Engineer: How does a binder grip a helical surface where aromatic and aliphatic side chains lie among charged ones, covering the greasy parts without stranding the polar groups? That is the problem posed by this site on the Thoeris protein ThsB, a TIR-like domain-containing protein.

The target sequence is: MAKKVFVSYKSNTEDTTYKNLLVAWSKSDKEHFDLKFNDTSVGVSINSANAAYIKSVIKARIKDSKVFLMIIGKNTHKSEWCSWEIEKAVELNKKIVAVKIDSDYTTPSGLYGIGTKFVGSFKYESIKKAIDD

The starting minibinder, 79 residues long, is: QERERERELRMKAYDFVVENLKEIKKEFKKKAKNLEDALKVLKRFAKKNPKSFKAFSEEDMRELARALLQSFIGISRNQ

The two are predicted to dock like this:
């Protein structure tokens, strides 16, 4: 039975590679996760006229998932979309898991004080355990 | 049964890719213009690192090559 996971990442950066690797991992593990993404916001400002519809789509995807997973890349803490998505996951009482691509990267401030499960390294088994716990 | 052990061994290939991503990206950008090129590049890494790819099937290799090519070269959405 596939667990529904919303994956938040900063699009159009090296972080997309890690999202794609997560997809490949899941497929290799009999599609263990049912992955949803924030890809509808690509190239769209959160303050633009088009953002209202995109926000409703993303919020529905987060609501439909059991776990919110954030991939923390070099500039994820600067992403207004990622910050907004954390806020929605908190509002919707989702289990929040975060994994840093590099231990030196900055944790988005919204992940503190909300019960986030931090995964120490970008390894499938570690991410899977945190999600399935 | 061997399925869980085999799955664990398969996951080692993904760990290898993460650990060596800079080198793999460099080779993909230099040599991989399509999926078949990407597969050749990835197979060279696998040949040099047989323990990491021991349980990786041809289908696993192709899916990983596709994911990396999409990420590094943007074959389906060039920037």

Analyst: All structures and binding effects here are computed by a model rather than measured. Each mutant makes substitutions in the current lead, the best binder so far.

Engineer: What does R3→Q + Y14→I do?

Analyst: R3 has no steady target contact, while Y14 lies against target A24, W25 and S28 and hydrogen-bonds to the A24 backbone. Computed binding goes down, so the starting design stays. The model cannot place this mutant confidently. Isoleucine probably cannot replace the broad ring, though the two substitutions are not separated.

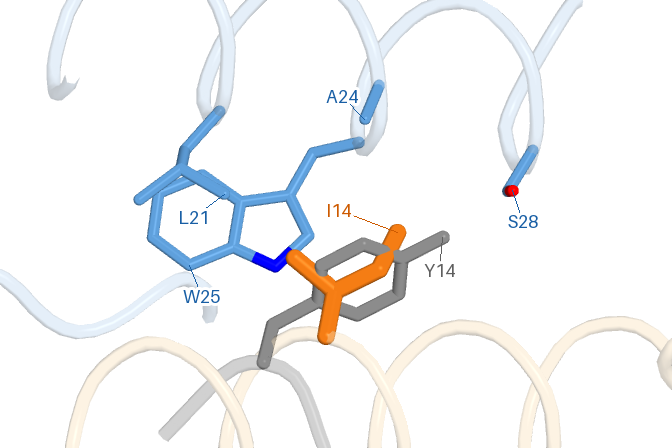
Y14→I, with the old side chain gray, the new one orange, and target L21, A24, W25 and S28 blue. The close-ups each come from a single predicted structure, whose polar contacts are dashed; the discussion ignores those that don't recur across predictions.

Engineer: And M11→Q + K31→R + D60→N?

Analyst: M11 rests on target Y124, K31 has no steady contact, and D60 grazes target S28. The modelled interface improves, and all three carry forward. Q11 reaches target W25 as well as Y124, binder Y14 and V18 also meet Y124, and binder D15 hydrogen-bonds to its backbone. Contacts at 31 and 60 are unchanged, making glutamine the likeliest contributor, though it is not isolated.

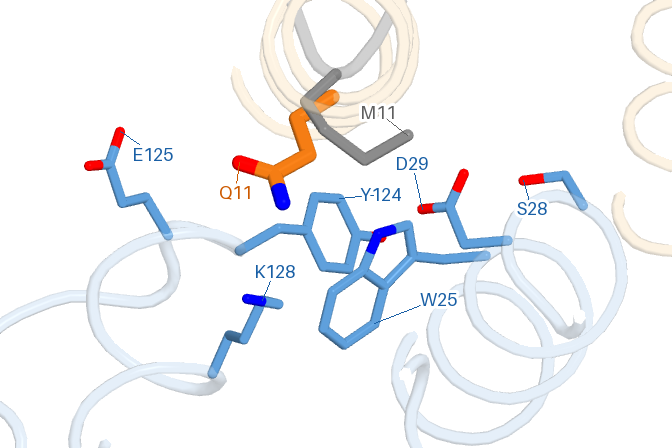
M11→Q among target W25, S28, Y124 and E125.

Engineer: What about L9→R + F45→Y?

Analyst: Neither original residue steadily touches the target. The result is a predicted loss. The new residues make no steady contact either, and although binder E63 loses its salt bridge to target K27, the contacts do not explain why.

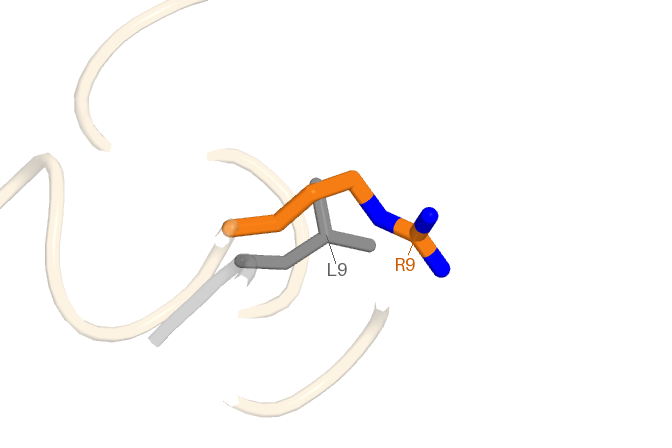
L9→R, with no target residue close enough to draw.

Engineer: How does R10→Q + D15→E + L21→E fare?

Analyst: R10 brushes target S28 and D29, D15 bonds to the target Y124 backbone, and binder L21 sits against target T17 and Y18. This mutant is far less likely to bind, by the model, and has no reliable pose. Burying a charge where leucine sat is plausibly costly, but any of the three could contribute.

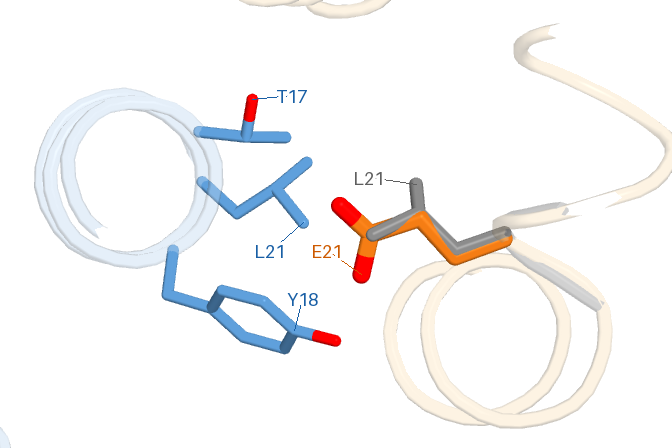
Binder L21→E laid onto the earlier pose, beside target T17, Y18 and L21.

Engineer: What happens with Q11→M + D15→E?

Analyst: Q11 contacts target W25 and Y124, and D15 bonds to the backbone of the latter. Computed binding goes down sharply. M11 touches target S28 and Y124, E15 finds no steady partner, and binder Y14 and V18 both leave Y124. The original polar pair may hold the first helix against that tyrosine.

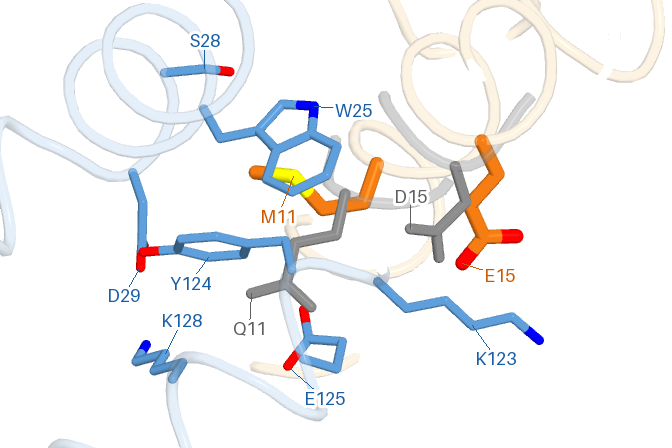
Q11→M + D15→E near target W25, S28, K123 and Y124.

Engineer: And E4→W + V17→I?

Analyst: E4 only skims target K128, and V17 leans on target L21. The pair is expected to reduce affinity. W4 has no steady contact, while I17 keeps the same partner as valine. The added bulk appears to buy little, but the contacts give no clear cause for the loss.

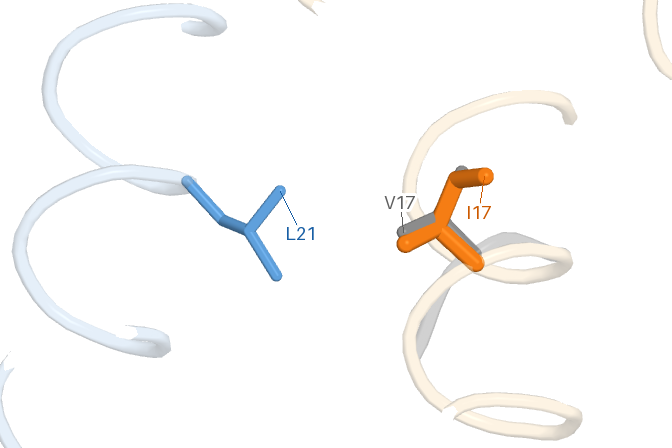
V17→I beside target L21.

Engineer: What comes of L21→I + A38→G?

Analyst: Binder L21 lies against target T17 and Y18, whereas A38, in the second helix, has no steady contact. Computed binding goes up, making this the current lead. I21 touches target T17, Y18 and L21 only lightly. In the binder's fourth helix, F72 gains target T17 while L68 loosens from target L21. The branched side chain may let the helices settle differently, but glycine could also matter.

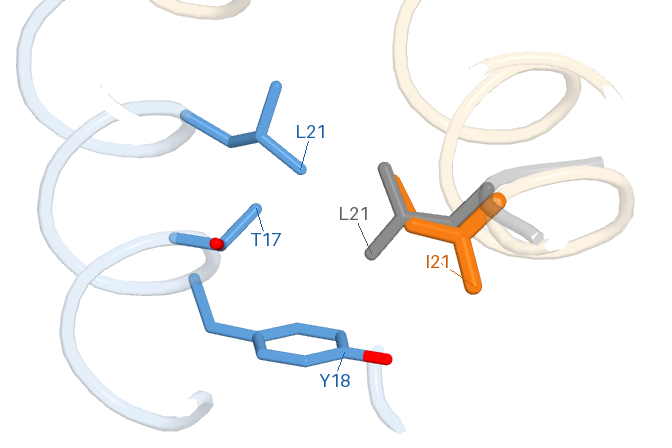
Binder L21→I beside target T17, Y18 and L21.

Engineer: How about R7→L + Y14→G + L64→M?

Analyst: R7 forms salt bridges with target D29 and E31, Y14 engages target A24, W25 and S28, and L64 grazes target L21 and A24. The modelled interface deteriorates badly. The binder adopts a different pose, with L7 on target T16, G14 near target N20 and M64 on target T17. Removing both ring and charge probably takes away what positions the first helix.

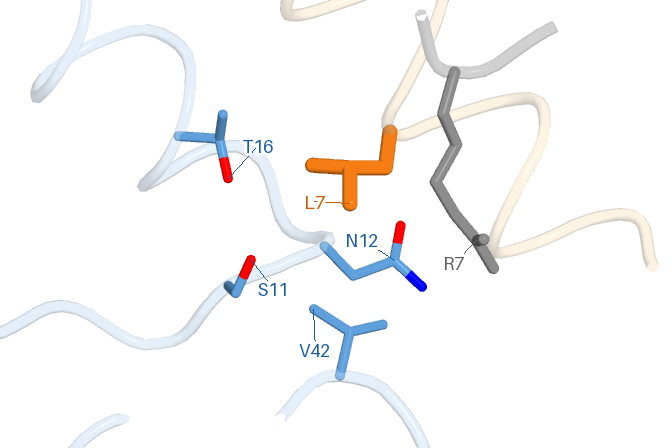
R7→L with the old binder laid onto the new pose, near target S11, N12, T16 and V42.

Engineer: What does Q11→M + N60→Q + I73→L give?

Analyst: Q11 now contacts target Y124 and hydrogen-bonds to target E125, N60 brushes target S28, and I73 has no steady contact. It gives a large predicted loss. M11 meets target S28 and Y124, the other two positions keep their roles, and three salt bridges disappear elsewhere. Methionine cannot reproduce the amide's hydrogen bonding, a plausible though unisolated cause.

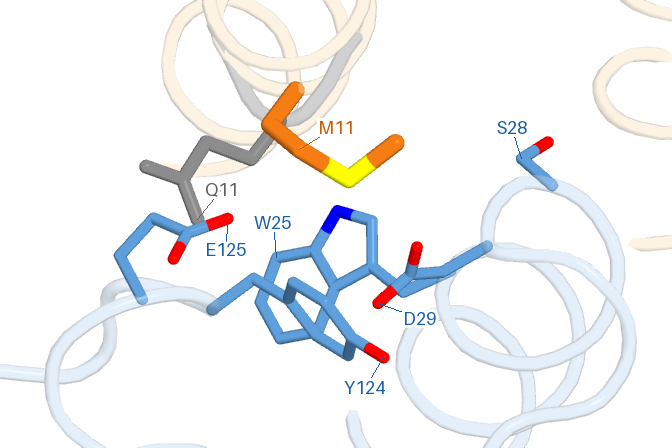
Q11→M among target W25, S28, Y124 and E125.

Engineer: And D15→E by itself?

Analyst: D15 hydrogen-bonds to the target Y124 backbone. This single substitution is expected to reduce affinity greatly. E15 merely grazes target K123, and binder E19 loses its salt bridge to that lysine. Since the charge is unchanged, reach is the likely issue: one extra methylene seems to carry the carboxylate past its backbone partner.

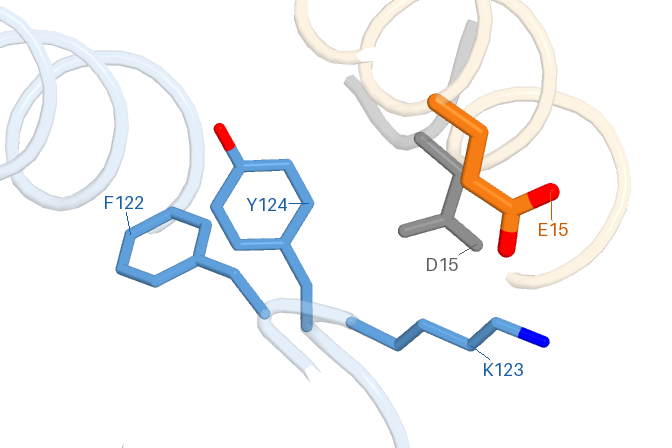
D15→E beside target F122, K123 and Y124.

Engineer: What about Y14→R + S71→G?

Analyst: Y14 covers target A24 and W25 and bonds to S28, while S71 touches target T17 and bonds to N20. Computed binding drops steeply. In a shifted pose, R14 retains target W25 and S28 but loses A24, and G71 bonds through its backbone to target T17. Flexible arginine may be a poor substitute for a flat ring, though losing the serine hydroxyl could also hurt.

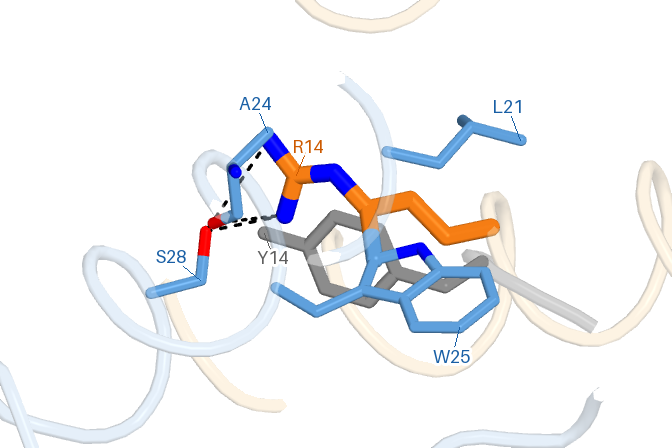
Y14→R beside target L21, A24, W25 and S28.

Engineer: How does Q11→H + V18→W + E19→Y turn out?

Analyst: Q11 engages target Y124 and E125, V18 rests on target F122, and E19 pairs with target K123. By the model, this mutant is much less likely to bind. No trustworthy pose emerges, so crowding by three new rings, together with lost polar pairings, is only an inference.

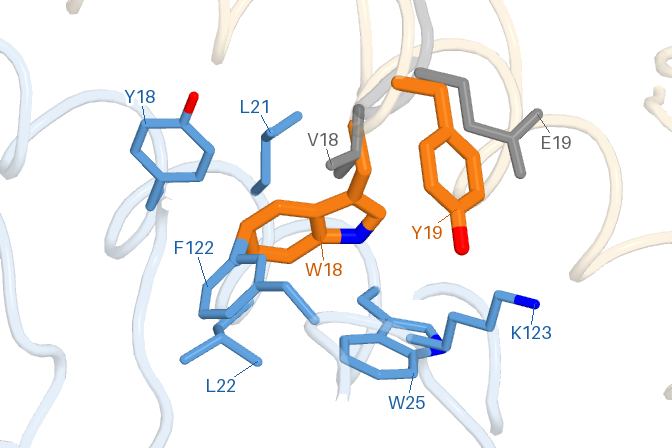
V18→W + E19→Y near target L21, W25, F122 and K123.

Engineer: And D15→E + L68→F + Q70→Y?

Analyst: D15 holds the target Y124 backbone, while L68 and Q70 lightly touch target L21 and N20, respectively. The predicted loss is large. The pose shifts, with F68 on target L21 and Y70 on target I101, but E15 has no steady partner and binder R7 leaves target D29. The new aromatic contacts apparently cannot offset a substitution that is already costly alone.

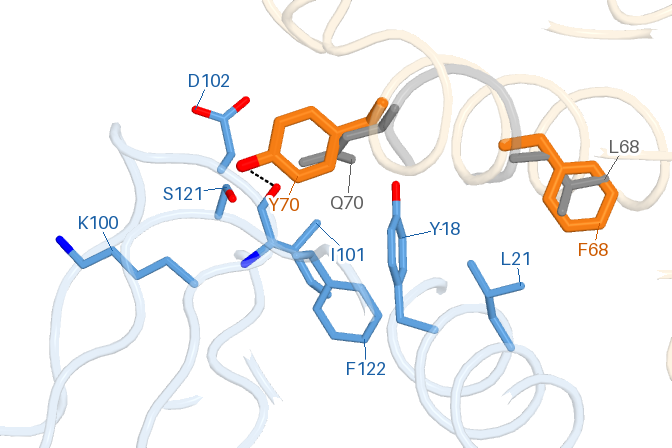
L68→F + Q70→Y with the old binder laid onto the new pose, near target Y18, L21, I101 and F122.

Engineer: What does V18→M do?

Analyst: V18 sits against target F122. The modelled interface deteriorates severely. M18 touches both target F122 and L21, while binder E4 loses its salt bridge to target K128. Touching more need not mean fitting better, and the longer side chain may prop the helix out of position.

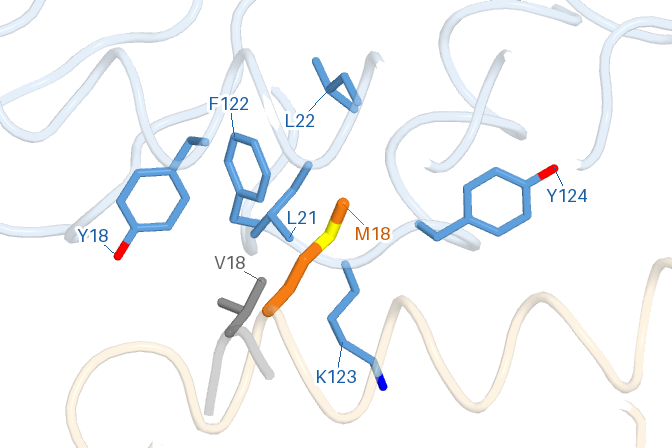
V18→M among target Y18, L21, F122 and Y124.

Engineer: And F56→L?

Analyst: F56 lies in a binder loop without steady target contact. The substitution is expected to enhance affinity and joins the current lead. L56 has no steady contact either. Elsewhere, binder R7 settles against target K128 and binder E63 against target K27, while R7 loses its bridge to target E31 and binder Y14 loses its hydrogen bonds. The effect is presumably indirect, and the contacts do not explain it.

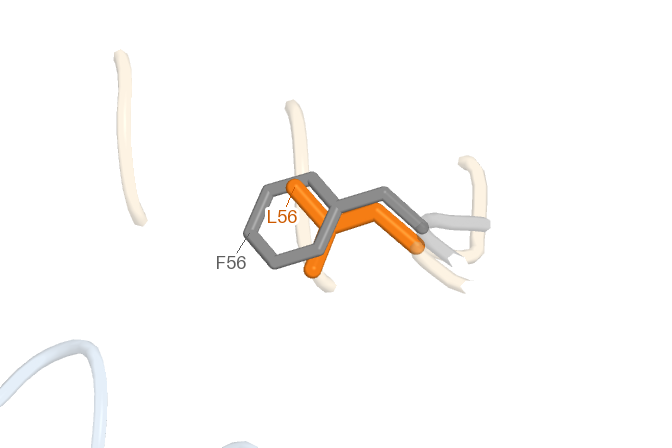
F56→L, with no target residue near enough to draw.

Engineer: What happens with V18→D?

Analyst: V18 now nestles against target F122 and Y124. Computed binding goes far down, and the model finds no convincing placement. Aspartate is close to valine in size, so the likely cost is stripping water from a charge beside aromatic rings.

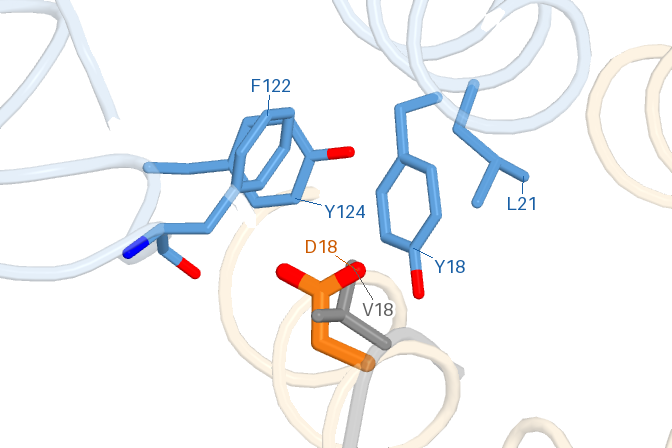
V18→D laid onto the earlier pose, beside target Y18, L21, F122 and Y124.

Engineer: How about E8→R + Y14→V?

Analyst: E8 sits near the like-charged target E125, and Y14 spans target A24, W25, S28 and Y124. There is a large predicted loss, with no dependable pose. Arginine could in principle relieve the repulsion, but valine is probably too small to cover the tyrosine's patch.

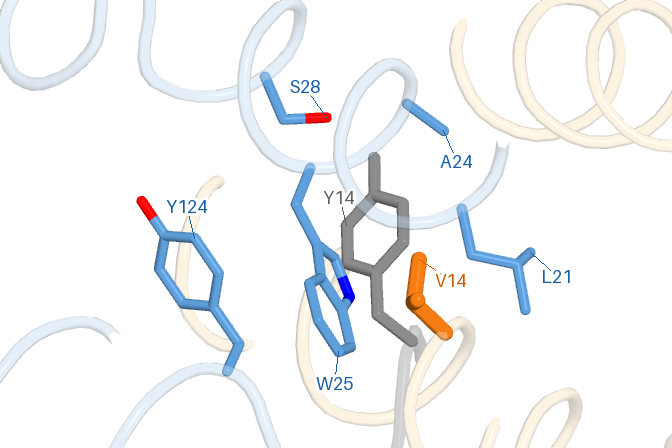
Y14→V beside target A24, W25, S28 and Y124.

Engineer: And D15→E + L64→Y + A67→I?

Analyst: D15 touches target K123 and bonds to the Y124 backbone, L64 skims target L21 and A24, and A67 rests on target N20. The modelled interface deteriorates greatly. In a shifted pose, E15 forms a salt bridge with target K123, Y64 has no steady contact, and I67 meets target A24. The bridge seemingly cannot replace the backbone bond, though bulk on the fourth helix may add to the cost.

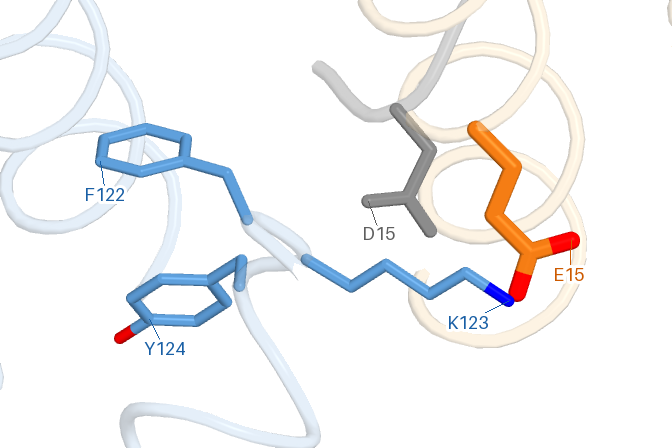
D15→E near target F122, K123 and Y124.

Engineer: Which design comes out best overall?

Analyst: The one carrying M11→Q + L21→I + K31→R + A38→G + F56→L + D60→N. Its computed binding is far above the start's, and its interface is confidently predicted.

Its sequence is: QERERERELRQKAYDFVVENIKEIKKEFKKRAKNLEDGLKVLKRFAKKNPKSFKALSEENMRELARALLQSFIGISRNQ

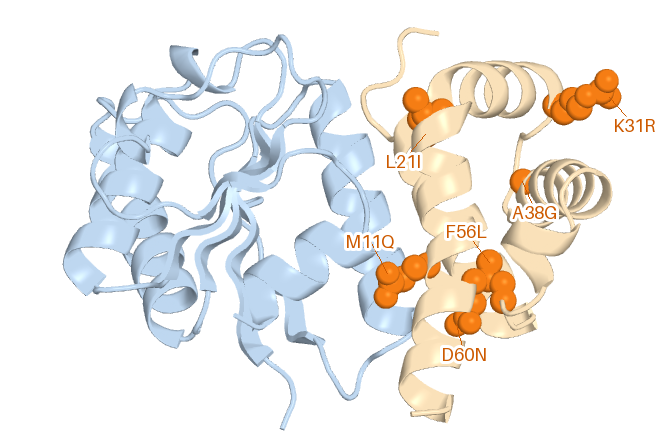
The final complex, with the target pale blue, the binder pale orange and the substituted side chains as orange spheres.

Engineer: So what does this target want from a binder?

Analyst: The predictions favor a first helix fitted closely to target W25, F122 and Y124. The clearest evidence, from single substitutions, supports a short aspartate at binder position 15 for the backbone hydrogen bond and a compact, nonpolar valine at 18. Combined substitutions also point to a broad aromatic ring at 14, a glutamine amide at 11 and an aliphatic residue such as isoleucine at 21.

Around that core, the modelled salt bridges pair binder E4, R7, E19 and E63 with target K128, D29, K123 and K27, respectively. On the binder's fourth helix, small A67 and S71 meet target N20, while hydrophobic L68 and F72 cover target L21 and T17.

The predictions argue against lengthening 15, adding bulk or charge at 18, removing the ring at 14, or returning 11 to methionine. At these positions they favor side chains of matching length and shape over those that simply offer more surface.